The target was glycine cleavage system protein H from a bacterium.

Target sequence: MLYSKTHEWFDKDANRIGITDHAQNALGDLTYIEILVEEGDEVSIGDEIAEIDSVKTSEVVYSPVSGIVASVNEDLEDSPQLINASAENEGWLVSFSSFDKNEDLMNSAAYETYRQEEH

Starting minibinder: RREIIEIYERAIRQFINVRRRFRREAYRIFAGNREARKFFRRALRSAFRAFRRFLRRYLLLLERR

Predicted complex (target, then binder):
């Protein structure tokens, strides 16, 4: 599992991305999610791939990798709280059929240090 | 009041249903035209974002009262 500075994760074995458990905790109970991409779209690192709302705020999710979208998690549209329950597993947002490595991503230990220092 | 949050959540659910319907129509109308679908999604995003922002601000104002 690799992590971005904007609190996205990338699972290179499953070819999936999402927001970290830390990010969902900071947002609180989610009420709305919009995936901004569809199957076949070409995405670049830093592109906006989703918008997520809680009652308090709205945040944009950025792609941690470049690639071609294979699928989006259709369960999230009706059930955004799946991200609250399982952000780094069942709360995945987008999967890729191909991707380019992002060398700026952190491993788990580096991300843990980064998120603690950010506060 | 918790009732106000429930009204907000119900309104959001209705907008999700409307967006889903429009997305399905876009796939039919713009079949094979990825760029047209991207333009359509961007337009819907802008409209929905403005309305969601309004509802959330209104809800927060009412909760402060």
């Amino acid at each position: 599992m690799l992590y971005s500075k904007t609190h996205e994760w990338f699972d290179k074995d499953a070819n999936r991305i999402g927001i970290t458990d830390h990010a969902q905790n900071a947002l609180g109970d989610l009420t709305y999610i919009e995936i901004l991409v569809e199957e076949g779209d070409e995405v670049s690192i830093g592109d906006e791939i989703a918008e997520i709302d809680s009652v308090k705020t709205s945040e944009v999710v950025y792609s941690p990798v470049s690639g071609i979208v294979a699928s989006v998690n259709e369960d999230l549209e009706d059930s955004p709280q799946l991200i609250n329950a399982s952000a780094e597993n069942e709360g995945w947002l987008v999967s890729f059929s191909s991707f380019d490595k992002n060398e700026d991503l952190m491993n788990s230990a580096a991300y843990e240090t980064y998120r603690q220092e950010e506060h | 009041r918790r009732e106000i949050i429930e009204i907000y959540e119900r309104a959001i659910r209705q907008f999700i249903n409307v967006r889903r319907r429009f997305r399905r129509e876009a796939y039919r109308i713009f079949a094979g035209n990825r760029e047209a679908r991207k333009f359509f999604r961007r337009a819907l995003r802008s409209a929905f974002r403005a309305f969601r922002r309004f509802l959330r601000r209104y809800l927060l104002l009412l909760e402060r009262r």

All structures and outcomes described here were computed, and none was measured in an experiment.

## Mutant 1

Three binder mutations were combined: Ile12 to Leu, Phe30 to Tyr and Arg65 to Gln. Ile12, in the first helix, grazed the target's Thr31 and Tyr32, while the other two made no lasting contact. The set was predicted to be tolerated, with little change, so the starting design remained the current lead. Leu12 rested more fully against Thr31 and Tyr32, but Tyr30 and Gln65 stayed clear of the target.

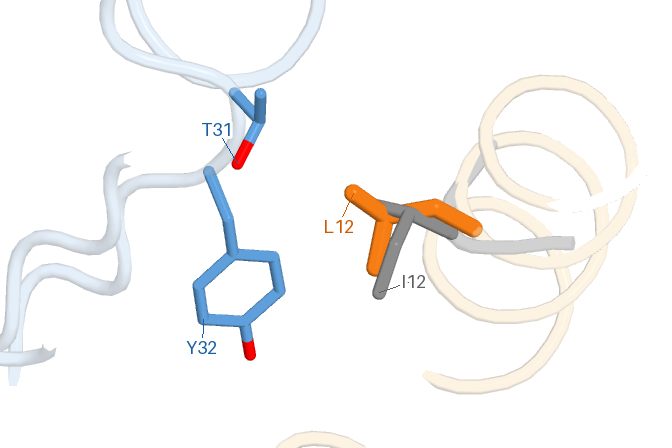
Ile12 to Leu beside Thr31 and Tyr32, with the old side chain in gray, the new one in orange and target residues in blue. These views use one predicted model apiece and draw its polar contacts as dashes; the text follows the consensus of the predictions, so the two can differ.

## Mutant 2

Arg13, which had no regular partner, was changed to Gln, and Arg34 to Gly. From the second helix, Arg34 formed salt bridges with the target's Glu38 and Asp41, hydrogen-bonded to the Glu39 backbone and lay against Gly40. The mutant was predicted to bind more weakly and was dropped. Gln13 only brushed the target's Asp78, and Gly34 engaged nothing. Losing a positive charge at this acidic loop was the likelier cause.

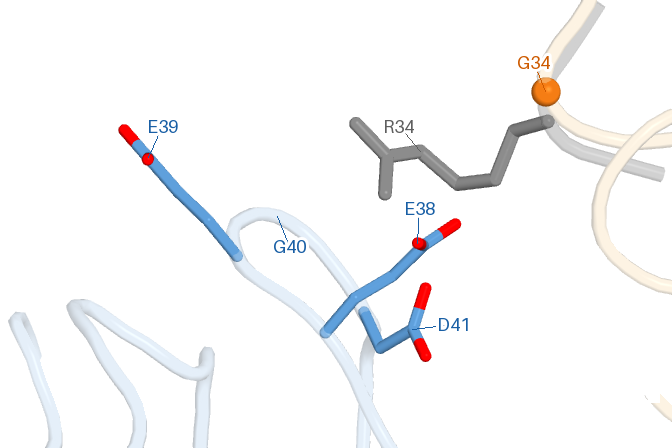
Arg34 to Gly, with target residues Glu38, Glu39, Gly40 and Asp41.

## Mutant 3

Glu9 to Gln, at a position without stable contacts, accompanied Arg34 to Thr, which again replaced the arginine facing the acidic loop. This pair was predicted to be damaging. Gln9 skimmed the target's Thr31, whereas Thr34 found no partner, and the binder's Tyr27 and Arg41 also lost contacts with the loop. A short, neutral side chain presumably could neither reach the carboxylates nor offset their charge.

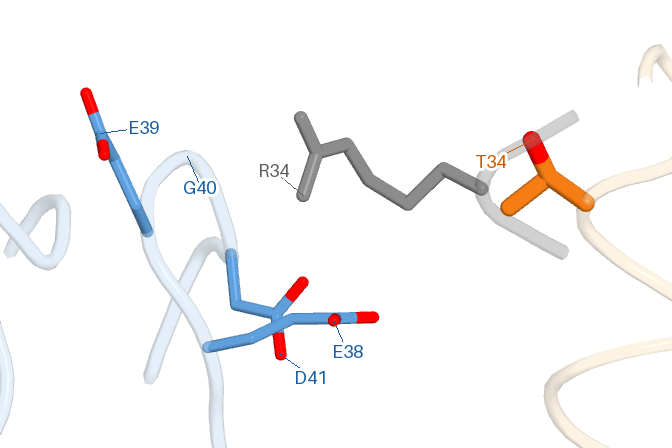
Arg34 to Thr, near the target's Glu38 and Asp41.

## Mutant 4

The binder carried Arg20 to Lys and Arg52 to Tyr. Arg20 had paired with the target's Glu77 and Asp78, while Arg52 lay against Tyr32 and formed salt bridges with Glu34, Glu51 and Asp53. The mutant was predicted to bind far worse, and the model could not place it reliably. Lysine kept the charge at position 20, so removing the charge from the acidic cluster around position 52 was perhaps the greater cost.

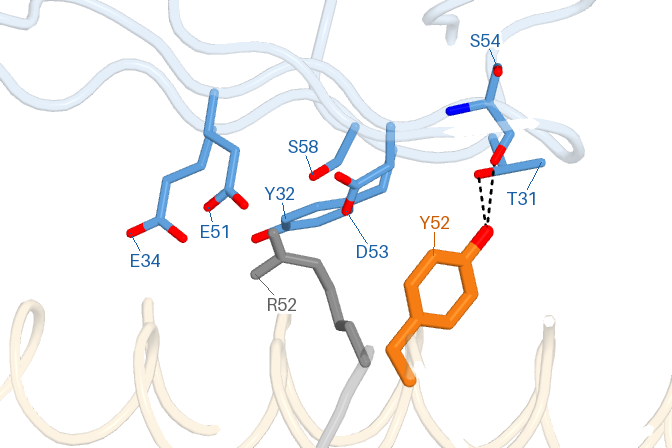
Arg52 to Tyr, among target residues including Tyr32, Glu34, Glu51 and Asp53.

## Mutant 5

Ile12 to Leu returned, now with Phe15 to Leu. Ile12 lightly touched the target's Thr31 and Tyr32, and Phe15 had no persistent contact. Predicted to bind more tightly, this mutant became the current lead. Both leucines packed against Tyr32, Leu12 also met Thr31, and the binder's Tyr8 reached the target's Val55. Since Leu12 had brought no net gain in mutant 1, the benefit may have come from Leu15 or from the pair forming a nonpolar surface for the aromatic ring.

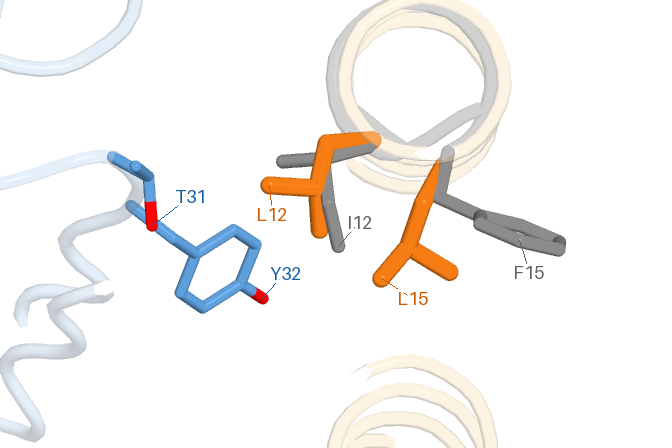
Ile12 to Leu and Phe15 to Leu, beside the target's Thr31 and Tyr32.

## Mutant 6

Arg37, which formed a salt bridge with the target's Glu38, was mutated to Tyr, and the noncontacting Leu61 to Ala. The resulting binder was predicted to bind more weakly than the current lead. Tyr37 packed against Glu38 and hydrogen-bonded to it, but the binder's Tyr27 lost its own hold on that residue. A neutral hydrogen bond was probably a poor substitute for the ion pair.

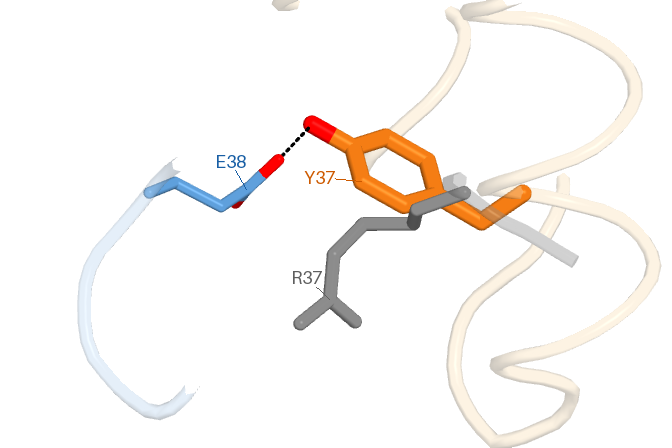
Arg37 to Tyr, next to the target's Glu38.

## Mutant 7

Arg34 to Asn was paired with Arg56 to Gly. Arg34 bound the target loop from Glu38 to Asp41, and Arg56 paired with Asp53 while lying along Val55, Lys56 and Thr57. These mutations were predicted to be severely damaging, and no dependable binding arrangement emerged. Charges were lost near both ends of the second helix, and glycine may also have destabilized the helix itself.

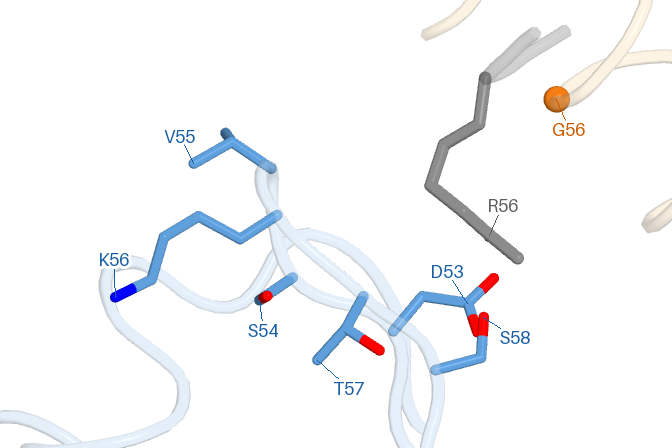
Arg56 to Gly, with the target segment from Asp53 to Ser58.

## Mutant 8

Arg1 to Ser and Glu9 to Lys altered binder residues that had no sustained contact with the target. The mutant was predicted to bind better and took over as the current lead. Ser1 remained free and Lys9 only grazed the target's Thr31, so contacts did not explain the gain. Replacing a negative charge with a positive one near an acidic protein may have helped.

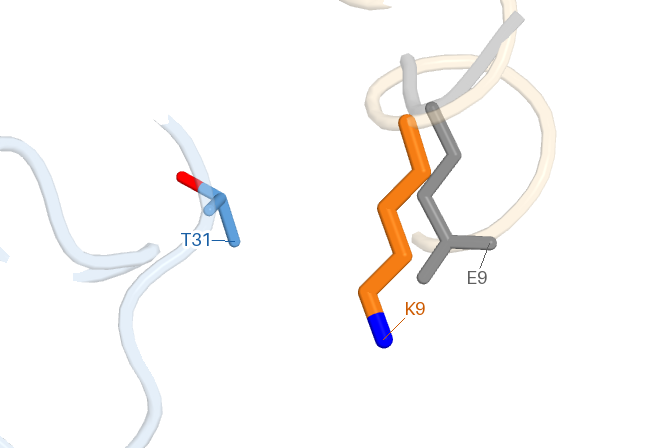
Glu9 to Lys, near the target's Thr31.

## Mutant 9

Arg23, a salt-bridge partner of the target's Glu77, was changed to Glu, together with Leu60 to Phe at a noncontacting position. The mutant was predicted to bind much more weakly. Neither new residue engaged the target, and the binder's Leu15 and Arg19 lost their packing with Tyr32. Repulsion between Glu23 and the acidic surface plausibly loosened the first helix.

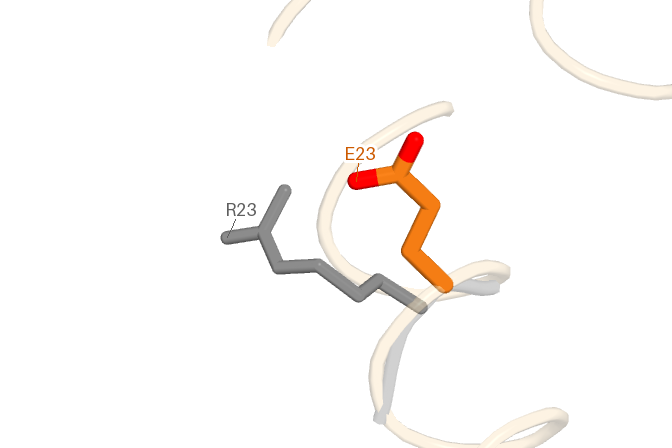
Arg23 to Glu, with the earlier binder overlaid on the new pose and no target residue near enough to draw.

## Mutant 10

The first helix received Tyr8 to Arg and Ile16 to Ala. Tyr8 had rested on the target's Thr31 and Val55, and Ile16 on Tyr32 and Glu77. The combination was predicted to be highly damaging. The binder shifted: Ala16 sat against Thr31 and Tyr32, Arg8 scarcely reached Val55, and Leu12 and Leu15 left Tyr32. The larger hydrophobic side chains had probably held this helix in register.

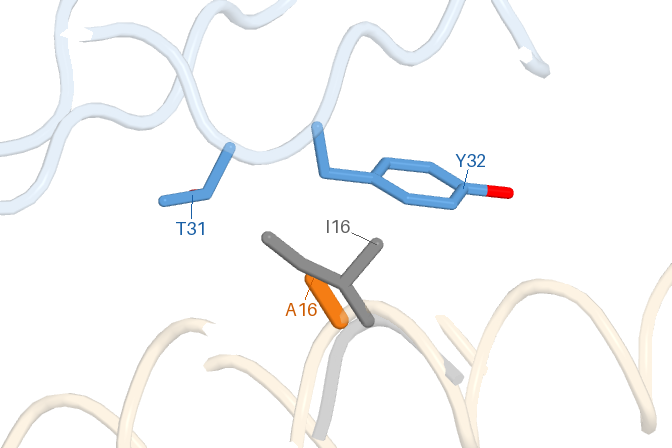
Ile16 to Ala beside the target's Thr31 and Tyr32, with the earlier binder overlaid on the new pose.

## Mutant 11

Leu12, packed against the target's Thr31 and Tyr32, reverted to Ile, and Arg41 was changed to Tyr. Arg41 had contacted Leu36 and Val37, hydrogen-bonded to the Leu36 backbone and paired with Glu38 and Asp41. The mutant was predicted to bind about as well as the current lead, which was retained. Ile12 still met Tyr32, while Tyr41 merely brushed Glu38. The binder's Lys38 formed a new salt bridge with the target's Asp41, possibly compensating for the missing arginine.

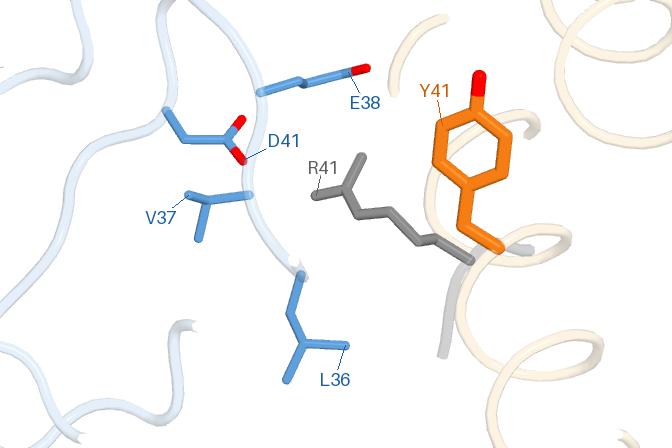
Arg41 to Tyr, with target residues Leu36, Val37, Glu38 and Asp41.

## Mutant 12

Arg34 to Lys and Arg37 to His both faced the target's acidic loop, where Arg34 engaged Glu38 through Asp41 and Arg37 paired with Glu38. Together they were predicted to be very damaging. Lys34 held no stable contact despite its charge, and His37 only skimmed Glu38. The loop appeared to favor the reach and multiple hydrogen-bond donors of arginine, although Arg34 was never replaced alone.

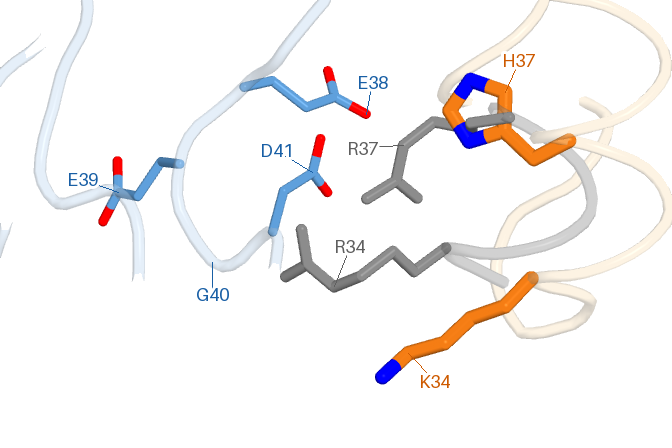
Arg34 to Lys and Arg37 to His, facing target residues Glu38 to Asp41.

## Mutant 13

This mutant combined Arg13 to Gln, Phe48 to Ile and Leu59 to Tyr. Of the old residues, only Phe48 approached the target, lightly touching Tyr32 and Glu34. The set was predicted to be advantageous and gave a new current lead. Gln13 hydrogen-bonded to the target's Asp78, Ile48 packed against Tyr32, and Tyr59 covered Val55, although Leu12 and Leu15 drew away from Tyr32. A polar partner for the carboxylate and better cover for the hydrophobic residues could each have contributed.

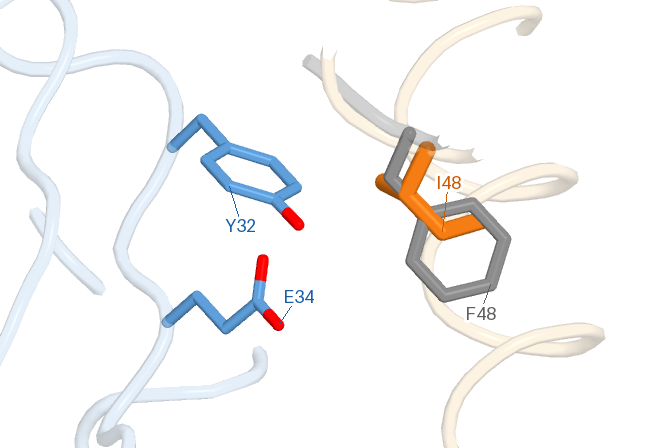
Phe48 to Ile, beside the target's Tyr32 and Glu34.

## Mutant 14

The mutations were Ile16 to Leu, Arg45 to Met and Arg52 to Val. Ile16 touched the target's Tyr32 and Glu77, Arg45 lay on Leu36 and paired with Glu48 and Glu51, and Arg52 lay on Tyr32 and paired with Glu51 and Asp53. The mutant was predicted to bind far more weakly, with no trustworthy placement on the target. As in mutant 4, stripping positive charge from around Glu51 seemed the likeliest cause.

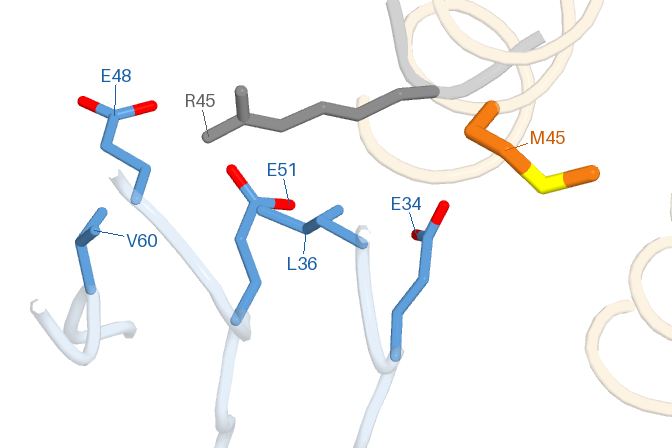
Arg45 to Met near the target's Leu36, Glu48 and Glu51, with the mutant superimposed on the earlier pose.

## Mutant 15

Arg41 to Asn was combined with Tyr59 to Asp and Leu60 to Ala. Arg41 bound the target's Glu38, Asp41 and Leu36 backbone, while Tyr59 covered Val55 and Leu60 grazed it. The binder was predicted to bind much worse, and its position was uncertain. Because Arg41 had been replaceable in mutant 11, exchanging the cover over Val55 for a negative charge may have mattered, though asparagine might also have served less well than tyrosine at position 41.

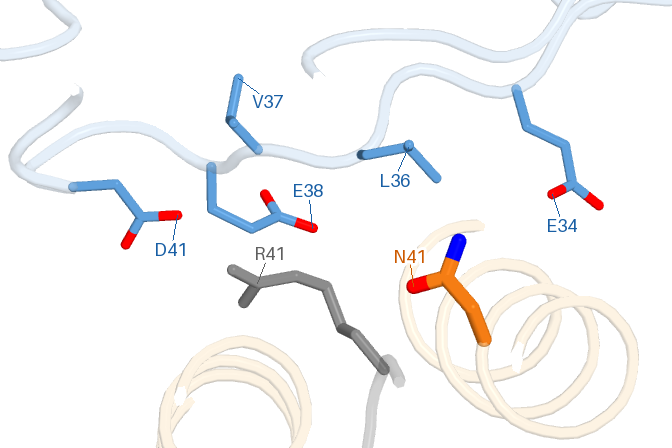
Arg41 to Asn, with target residues including Leu36, Glu38 and Asp41.

## Mutant 16

Arg23, by now hydrogen-bonded to the backbone of the target's Ile35, was changed to Lys, and the noncontacting Arg53 to Met. Both mutations together were predicted to be tolerated, without displacing the current lead. Lys23 formed a salt bridge with the target's Glu77, and Met53 brushed Asp53 and Ser58. Set beside mutant 9, this suggested that position 23 needed a positive charge more than arginine specifically.

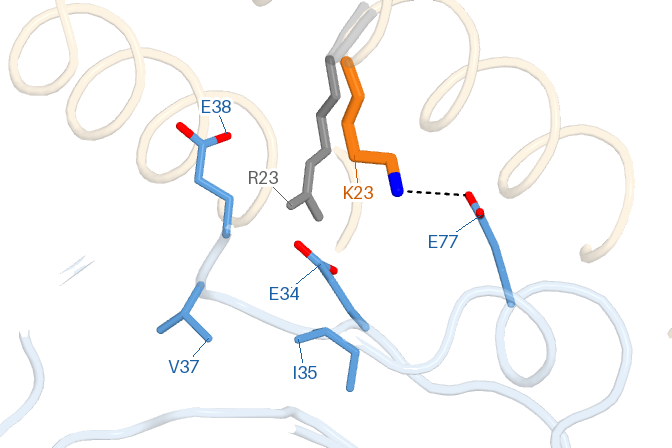
Arg23 to Lys, among target residues including Ile35 and Glu77.

## Mutant 17

Arg23 to Tyr was tested with Arg56 to Ser. Arg23 bonded to the target's Ile35 backbone, while Arg56 lay along Val55 and Thr57 and hydrogen-bonded to Ser58 and the Thr57 backbone. The pair was predicted to be strongly damaging, leaving no credible model of the complex. Tyrosine lacked the charge at position 23, and serine, like glycine earlier, was probably too short to span the surface opposite position 56.

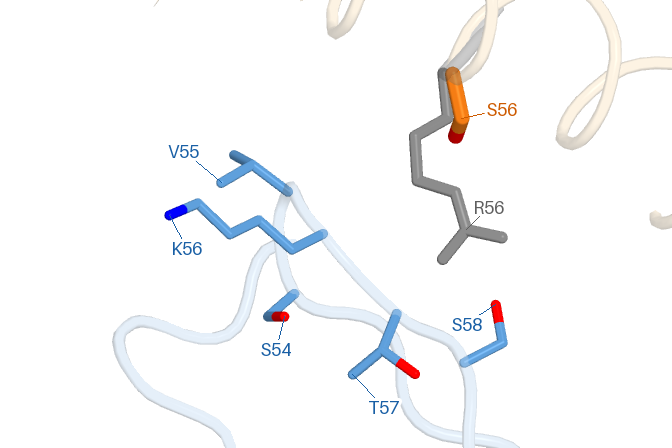
Arg56 to Ser beside target residues Ser54 to Ser58, with the mutant superimposed on the earlier pose.

## Mutant 18

Leu12 to Asn and Ile16 to Lys replaced residues that packed against the target, the first at Thr31 and the second at Tyr32 and Glu77. This mutant was predicted to bind far worse. Both new side chains hydrogen-bonded to the Thr31 backbone, but the binder's Gln13 lost Asp78 and Arg20 lost Glu77. Polar bonds apparently could not replace hydrophobic packing here, even with an added positive charge.

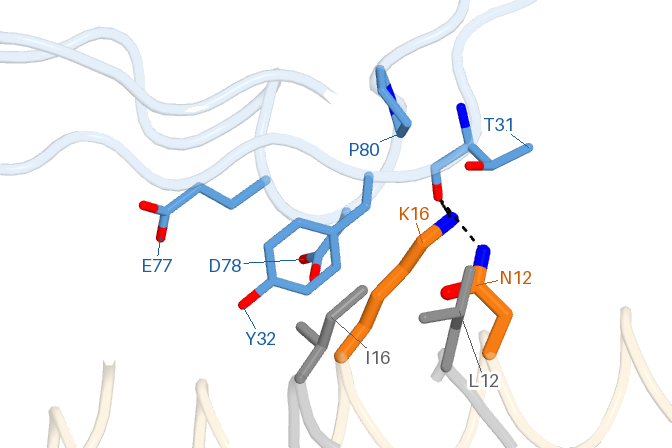
Leu12 to Asn and Ile16 to Lys, with target residues including Thr31, Tyr32, Glu77 and Asp78.

## The final design and the target's preferences

Mutant 13 was the best design overall, predicted to bind far better than the start and with a confidently modelled interface. It carried Arg1 to Ser, Glu9 to Lys, Ile12 to Leu, Arg13 to Gln, Phe15 to Leu, Phe48 to Ile and Leu59 to Tyr.

Final sequence: SREIIEIYKRALQQLINVRRRFRREAYRIFAGNREARKFFRRALRSAIRAFRRFLRRYYLLLERR

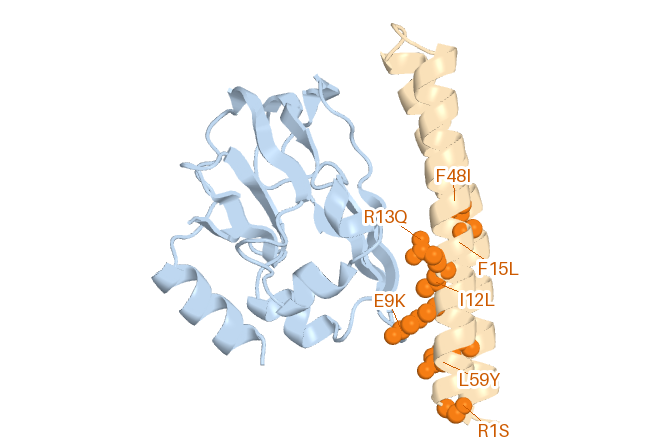
The final complex, with the target in pale blue, the binder in pale orange and side chains that differ from the start as orange spheres.

The predictions favored two helices presenting long, positive side chains to the target's acidic surface. Binder Arg34 and Arg37 served the loop around Glu38 and Asp41, with Arg41 a more replaceable neighbor. Arg45, Arg49 and Arg52 surrounded the target's Glu51, and Arg56 followed Val55 to Ser58. On the first helix, Arg19 and Arg20 engaged the target's Glu77, Gln13 bonded to Asp78, and position 23 accepted Arg or Lys.

Among these charges, the predictions favored hydrophobic cover for the target's Thr31, Tyr32 and Val55, supplied by Leu or Ile at binder position 12, Ile16, Ile48 and Tyr59. They disfavored acidic residues at positions 23 and 59, small or polar residues at position 16, short side chains at position 56, and the loss of arginine at positions 34, 37 and 52. Because mutations were always tested in groups, each of these preferences remained an inference.